# Designing a nanobody against a helix-turn-helix protein

The target was a helix-turn-helix domain-containing protein from Pseudomonadota.

Target sequence: MKIRLHRPEDLGPLVRATRKQQGMRQDYAAEGIGVSENFLAKVERGGGTVQWEKLFTVLTELGLHVVIDVPDAVMASVESKTGTKLRRRQPYKSRTHGIDT

Starting nanobody, numbered sequentially along the chain: QVQLQESGGGLVQAGGSLRLSCAASGTVFIILNSGWYRQAPGKEREFVATIFENGRTVYADSVKGRFTISRDNAKNTVYLQMNSLKPEDTAVYYCAVLFIDSGEYGYSKYYWGQGTQVTVSS

Predicted complex (target, then binder):
């Protein structure tokens, strides 16, 4: 299910509920994710000043993933300036084609 | 569609060992974490152990040192080695797997197994 987010307090309850659905105490989850319990607690209560790398680690390890709806013109501009074609998410193993292009 | 198949439960005497297996079948792209939970009659389901995609393992205090979770990524199987079993370990044990589904915007899904009974007699 997708949820529209506008501020940190929209995300915090989702992180907490996801952890609780998995049956993990906050300290167990923090240990497994590789962040401090204090950091995870701050995320769960919607703290506005958190390290981005740790936040994304928490989200990824709990199975909350962020999708950004980006206008096509923006994507084309970014790919042109970086010389990199940004990929859609794909499984590691499951390559379809695109071999010898 | 992912299906989880648990095995290895049964009746064992206190001090004994069992090894539970949970095999994920179907199309599985990325497993983020997988773990074991248990529920005794009249009690809430409780966390036992989880292995995360990054390889970290976490155990509930009640099983730490006696249980070992491990994973075979080639077989999409998670294991729970249960040693020094006690009567209070008696419960239905559930496997749970969190994975990222395929698709343009891939979704995370959390699947539960059907459960396997572990009974530890005195």
């Amino acid at each position: 299910m997708k949820i529209r987010l506008h501020r940190p307090e929209d995300l915090g309850p989702l992180v907490r509920a996801t952890r609780k659905q998995q049956g993990m105490r906050q300290d167990y989850a923090a240990e497994g994710i590789g962040v401090s319990e204090n950091f995870l607690a701050k995320v769960e209560r919607g703290g506005g000043t958190v390290q981005w790398e740790k936040l994304f680690t928490v989200l990824t390890e709990l199975g909350l993933h962020v999708v950004i709806d980006v206008p096509d013109a923006v994507m084309a501009s970014v790919e042109s300036k970086t010389g990199t074609k940004l990929r859609r998410r794909q499984p590691y193993k499951s390559r379809t084609h695109g071999i010898d292009t | 569609q992912v299906q989880l198949q648990e095995s290895g439960g049964g009746l064992v005497q206190a001090g004994g060992s069992l090894r539970l297996s949970c095999a994920a079948s179907g199309t599985v792209f990325i497993i983020l974490n997988s773990g074991w939970y248990r529920q005794a009659p009249g009690k809430e389901r409780e966390f036992v152990a989880t292995i995360f995609e990054n390889g970290r393992t976490v155990y509930a205090d009640s099983v730490k040192g006696r249980f070992t979770i491990s994973r075979d990524n080639a077989k999409n199987t998670v294991y729970l080695q249960m040693n020094s079993l006690k009567p209070e370990d008696t419960a239905v044990y559930y496997c749970a797997v969190l994975f990222i589904d395929s698709g343009e915007y891939g979704y995370s899904k959390y699947y539960w197994g059907q459960g396997t009974q572990v009974t530890v007699s005195s």

All structures and changes in binding described here were computed, and none was checked by measurement.

## CDR2 beside the target's Y28

Round 1 made the replacements V58K+Y59L in the binder's CDR2. V58 had rested against the target's Y28 and E31, while Y59 only grazed Y28. The pair scored far below the starting design, which remained the template. No reliable pose emerged. A long, charged lysine may fit poorly where valine met an aromatic ring, but losing Y59 could also have mattered.

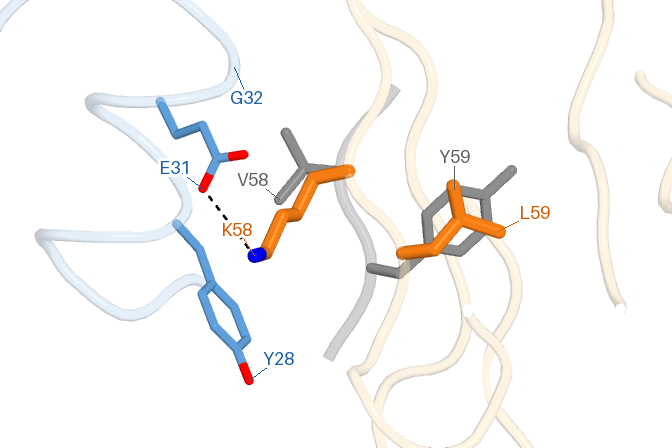
V58K+Y59L near the target's Y28, E31 and G32, with old side chains gray, new ones orange and target residues blue. Here and below, any dashes link polar atoms that lie close in one sampled model; some don't hold up in repeat predictions, and the text doesn't count them.

## Contacts from CDR1 and CDR3

Round 2 tried Y110I at a CDR3 tyrosine that leaned on the target's Q22. Predicted binding was essentially unchanged. Isoleucine reached both Q21 and Q22, while the binder's D61 lost its salt bridge to the target's R25. The aromatic ring seemed dispensable.

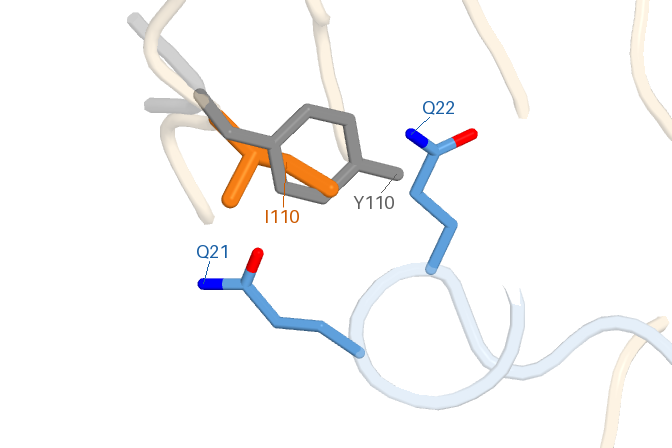
Y110I beside the target's Q21 and Q22.

In round 3, F29S removed a CDR1 ring that lay against the target's S94. The variant scored level with the template. Serine found no lasting contact, suggesting that this packing had contributed little.

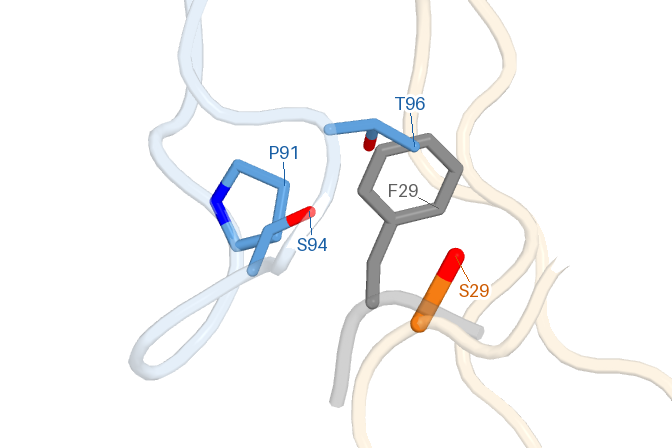
F29S with the target's P91, S94 and T96.

Round 4 introduced G106P in CDR3, where the glycine backbone hydrogen-bonded to the target's H65. By the model, the variant was about as likely to bind. The pose shifted, proline, which lacks a backbone NH, only brushed H65, and the binder's S108 also lost its bond to that histidine. Neither bond appeared essential.

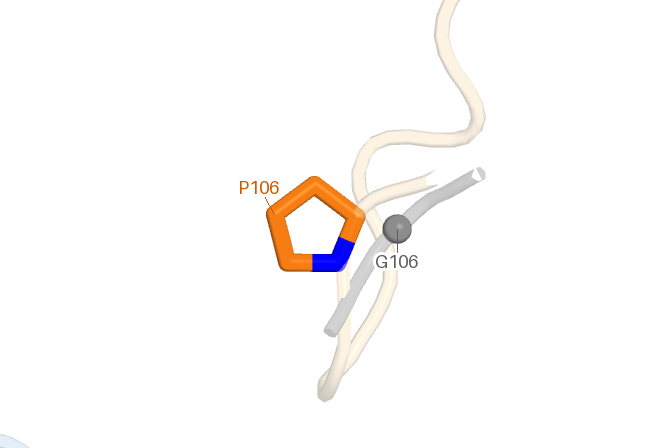
G106P, with the old binder overlaid on the new pose and no target residue near enough to draw.

## CDR2 against the target's G32 and M24

Round 5 combined R56E+Y105N. R56 in CDR2 had lain across the target's G32 and G34, and Y105 in CDR3 against its V67. The pair was predicted to impair binding. The model could not place the variant with confidence. A new negative charge near the target's E31 might have been unfavorable, though the two replacements were not separated.

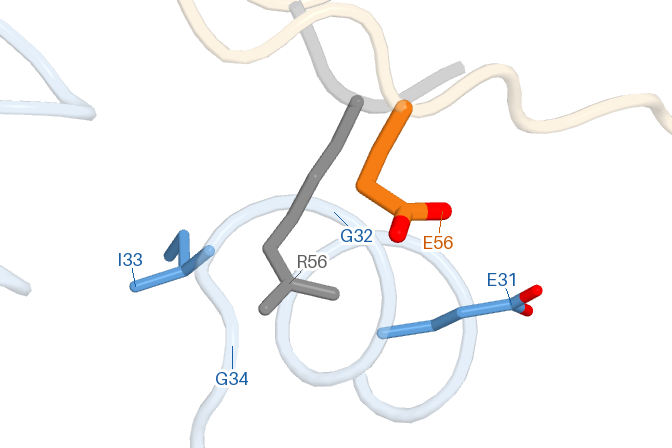
R56E near the target's E31, G32, I33 and G34.

Round 6 tested F52H at the CDR2 phenylalanine that packed against the target's M24, G32 and E61. It scored below the template, and its pose was uncertain. Histidine is smaller and more polar, probably a poorer cover for methionine and the exposed surface at a glycine.

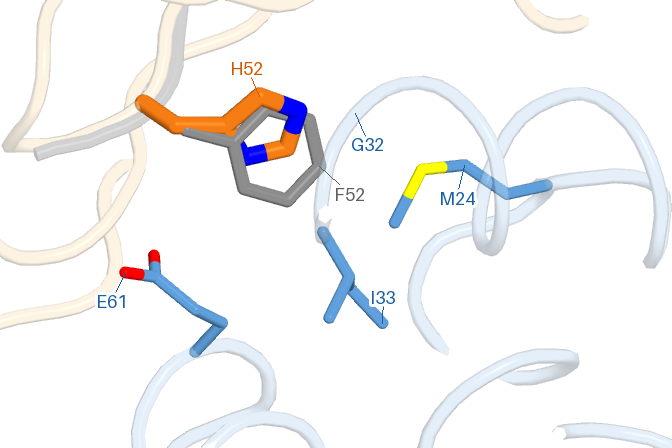
F52H laid onto the earlier pose, with the target's M24, G32, I33 and E61.

Round 7 paired F52R+S108F, changing that same ring and a CDR3 serine that sat against the target's G63 and hydrogen-bonded to both its backbone and H65. The model judged this variant far less likely to bind and gave no dependable pose. Either charge on a nonpolar patch or bulk in place of serine could have been responsible.

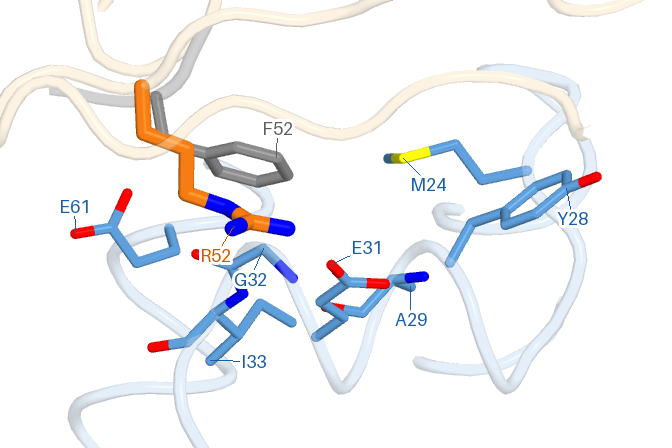
F52R laid onto the earlier pose, with target residues including M24, G32 and E61.

In round 8, F52V put a small, branched side chain where the ring had met the target's M24, G32 and E61. The replacement was predicted to impair binding, and no convincing pose formed. Hydrophobicity alone seemed insufficient, perhaps because valine could not span the patch.

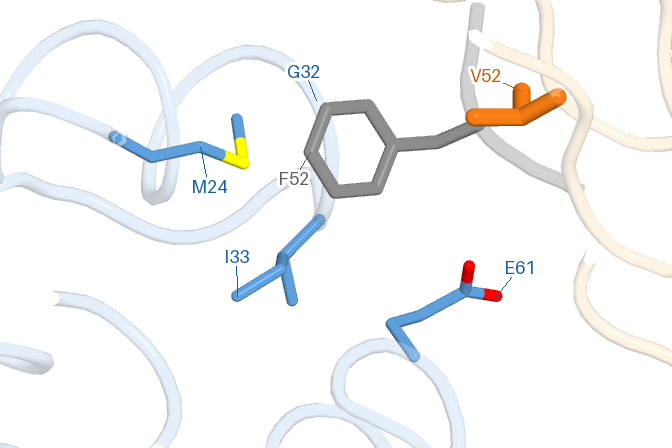
F52V facing the target's M24, G32, I33 and E61.

Round 9 offered the same three target residues a larger ring, with F52W. This scored above the template and took its place. Tryptophan kept the phenylalanine's contacts and added the target's I33. The binder's N33 traded its hydrogen bond to the target's E61 backbone for one to Q22, Y110 gained a bond to the Q22 backbone, and the D61 salt bridge disappeared. A broad aromatic face probably covered this patch best, which would also explain the histidine and valine results.

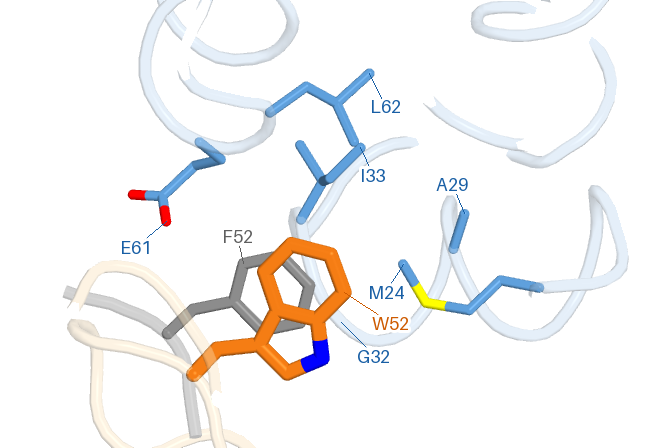
F52W among target residues including M24, G32, I33 and E61.

## Around the target's Q22 and residues 60 to 65

Round 10 made N54Y+S108F. The binder's N54 had hydrogen-bonded to the target's G32 backbone, and S108 to its G63 and H65. The pair scored far below the template. In a shifted pose, tyrosine merely skimmed the target's E61, while phenylalanine packed against T60, G63, L64 and Y92. That packing apparently could not make up for losing small hydrogen-bonding side chains, though neither replacement was tested alone.

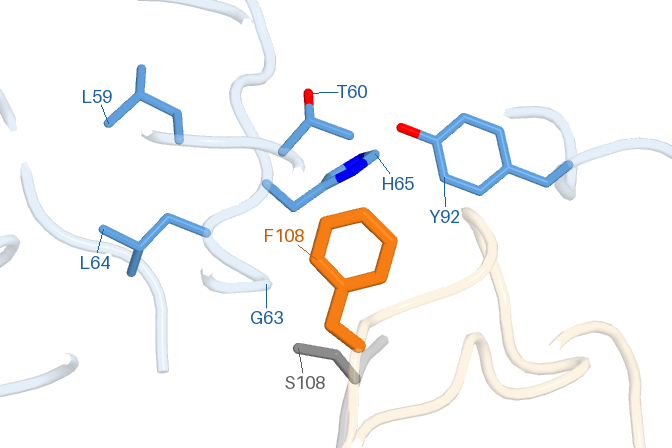
S108F with target residues including T60, G63, L64 and Y92.

Round 11 tried W52F+Y110K, changing the tryptophan on the target's M24 patch and the tyrosine on its Q22. By the model, binding became less likely. Lysine preserved the tyrosine's contacts, but phenylalanine no longer reached the target's I33, and the binder's N33 lost its bond to Q22. Given round 9, the smaller ring was the likelier cause.

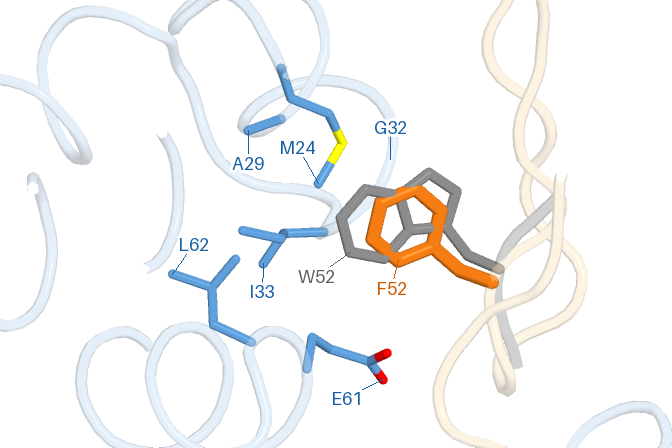
W52F with target residues including M24, G32, I33 and E61.

In round 12, Y59D+L98K changed a CDR2 residue at the fringe of the target's Y28 and a CDR3 leucine packed against its L62. The pair was predicted to impair binding severely. Aspartate remained peripheral, while lysine lay against the target's Q22 and hydrogen-bonded to the L62 backbone. Burying a charge there may have been costly. However, Y59 had also been replaced in round 1 and might help support the binder's fold.

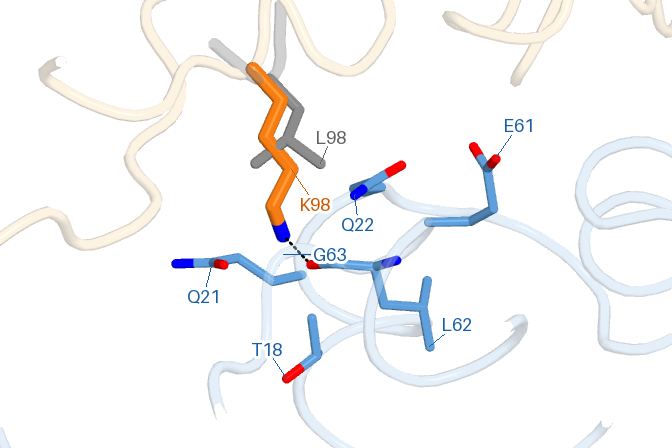
L98K among target residues including Q22, L62 and G63.

Round 13 combined L32R+E53Q. L32 in CDR1 had lightly touched the target's T60, E61 and G63, while E53 in CDR2 sat near the like-charged E61 and formed a salt bridge with the target's R95. The variant scored about even with the template. The pose moved and both new residues made only glancing contacts. Relief from repulsion may have offset the lost salt bridge.

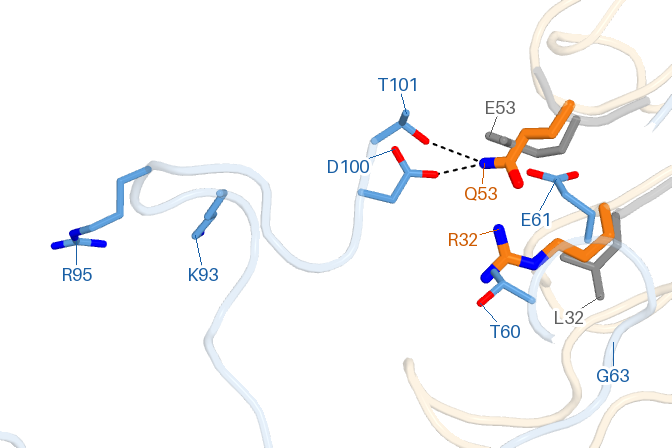
L32R+E53Q with target residues including T60, E61, R95 and D100.

Round 14 introduced I31T+V58I. I31 in CDR1 had no consistent partner, and V58 rested on the target's Y28 and E31. This pair scored below the template. Threonine grazed the target's T96 and isoleucine additionally reached G32, but the binder's R56 came away from G34. The extra bulk may have nudged CDR2, although I31T could have contributed.

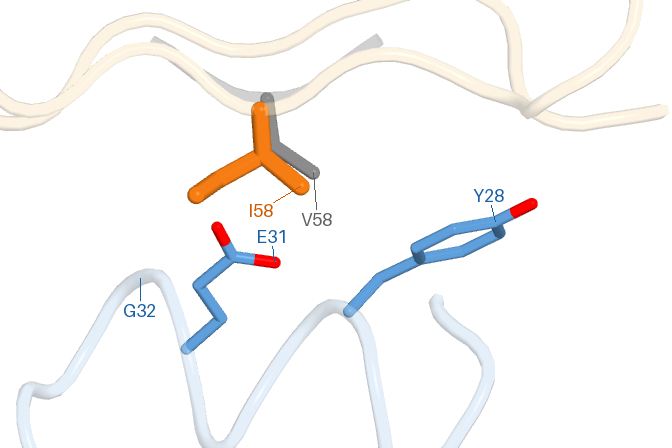
V58I beside the target's Y28, E31 and G32.

In round 15, N33H+Y110Q changed a CDR1 residue and a CDR3 residue that both hydrogen-bonded to the target's Q22. The pair was predicted to improve binding and became the template. Histidine kept its bond and added packing against the target's M24. Glutamine stayed against Q22 without the backbone bond, and the binder's L98 now touched Q22 too. A closer fit around Q22 was a plausible reason, but neither replacement could be credited alone.

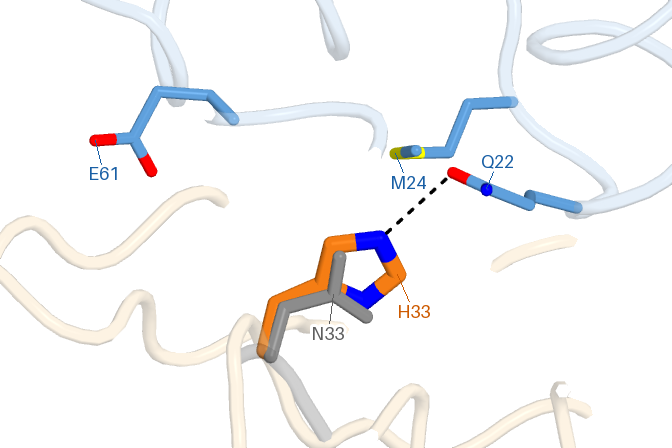
N33H with the target's Q22, M24 and E61, the old binder overlaid on the new pose.

## The edges of CDR2 and CDR3

Round 16 tested E53S, removing the binder's negative charge near the target's E61. Predicted binding hardly moved. The pose shifted and serine made only faint contact with E61, so removing the repulsion was apparently not enough by itself.

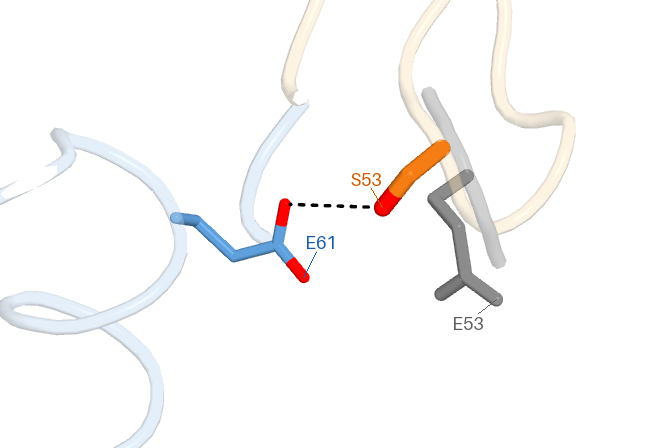
E53S beside the target's E61.

Round 17 made Y105P+K109E at CDR3 positions that had no persistent target contact in this template. The variant was about as likely to bind, by the model. Neither new residue engaged the target, which probably explained the tolerance.

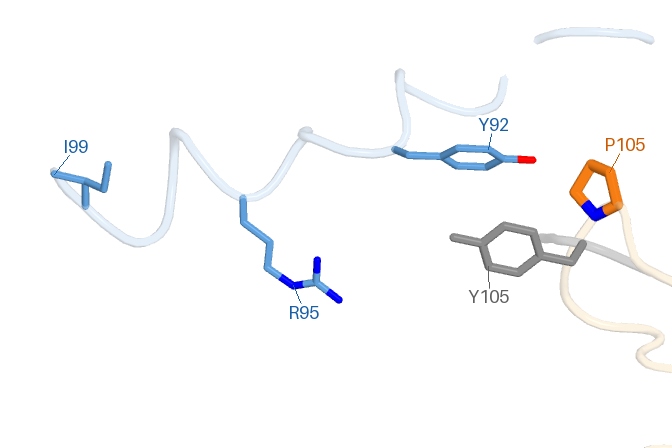
Y105P with the target's Y92, R95 and I99.

Round 18 tried E53S+T57I, changing the glutamate near the target's E61 and a CDR2 threonine that just reached its E31. The pair scored above the template and was carried forward. Both new residues touched the target only lightly, but the binder's N54 gained a hydrogen bond to the target's G32 backbone and packing against E61. Since E53S alone had been neutral, T57I or the combination may have helped seat the loop.

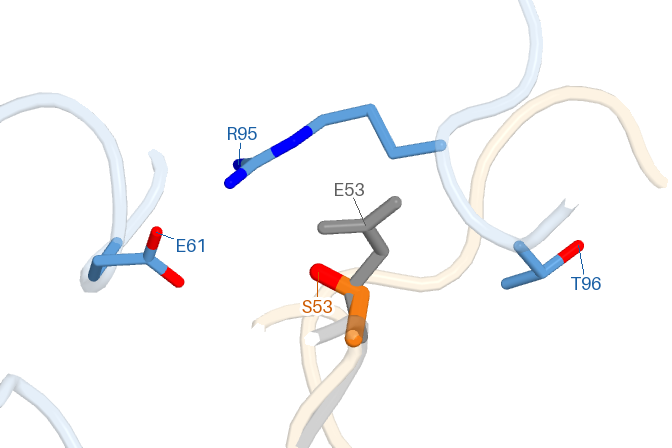
E53S with the target's E61, R95 and T96, the old binder overlaid on the new pose.

Round 19 paired E104N+Y105P in CDR3. E104 had no regular partner, and Y105 only brushed the target's R89. The variant scored on a par with the template, which was kept. Asparagine stayed unengaged and proline skimmed the target's H65 and P91, again suggesting that this stretch contributed little.

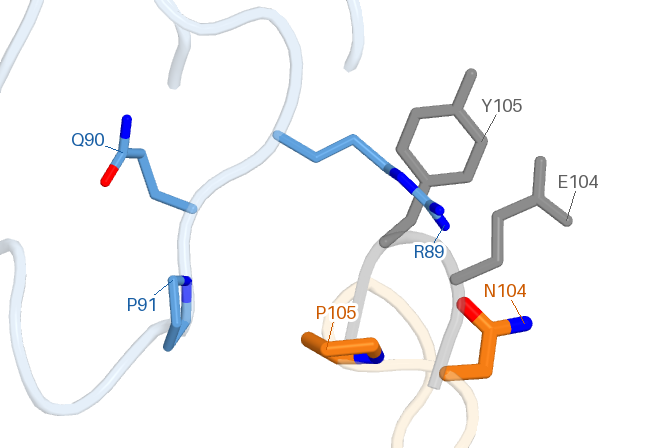
E104N+Y105P with the target's R89, Q90 and P91, the old binder overlaid on the new pose.

## What this target wants from a binder

The best design came from round 18 and carried N33H+F52W+E53S+T57I+Y110Q. It scored far above the starting nanobody, with a confidently modelled interface.

Final sequence: QVQLQESGGGLVQAGGSLRLSCAASGTVFIILHSGWYRQAPGKEREFVATIWSNGRIVYADSVKGRFTISRDNAKNTVYLQMNSLKPEDTAVYYCAVLFIDSGEYGYSKQYWGQGTQVTVSS

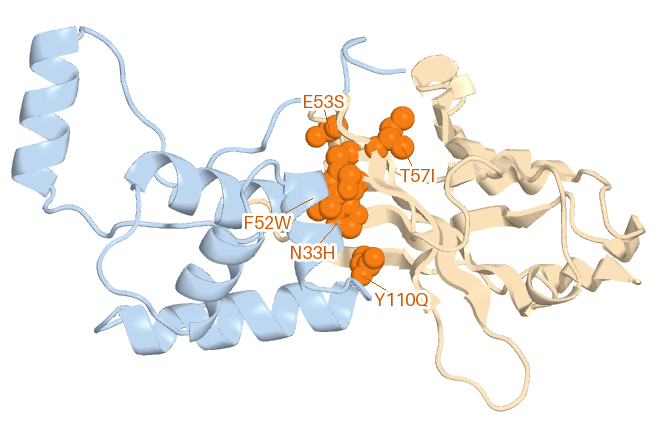
The final complex, with the target pale blue, the binder pale orange and side chains that differ from the start as orange spheres.

The predictions most clearly favored a large aromatic side chain at binder position 52, with tryptophan covering the target's M24, G32, I33 and E61. Around the target's Q22, they favored the neutral, polar pair H33 and Q110, alongside a nonpolar L98 that also met the target's L62. Serine at binder position 53 was favored together with isoleucine at 57.

Retained binder residues completed the modelled interface. F47, V58 and A60 offered nonpolar surfaces to the target's Y28, R56 lay over its G32 and G34, and I100 met its H65 and Y92. The binder's Y37, N54 and S108 hydrogen-bonded to the target backbone at Q22, G32 and G63, respectively.

The predictions argued against small or polar residues at binder position 52. With less certainty, because these replacements came in pairs, they also disfavored bulk at 54 and 108, glutamate at 56, larger residues at 58, lysine at 98 and the loss of Y59.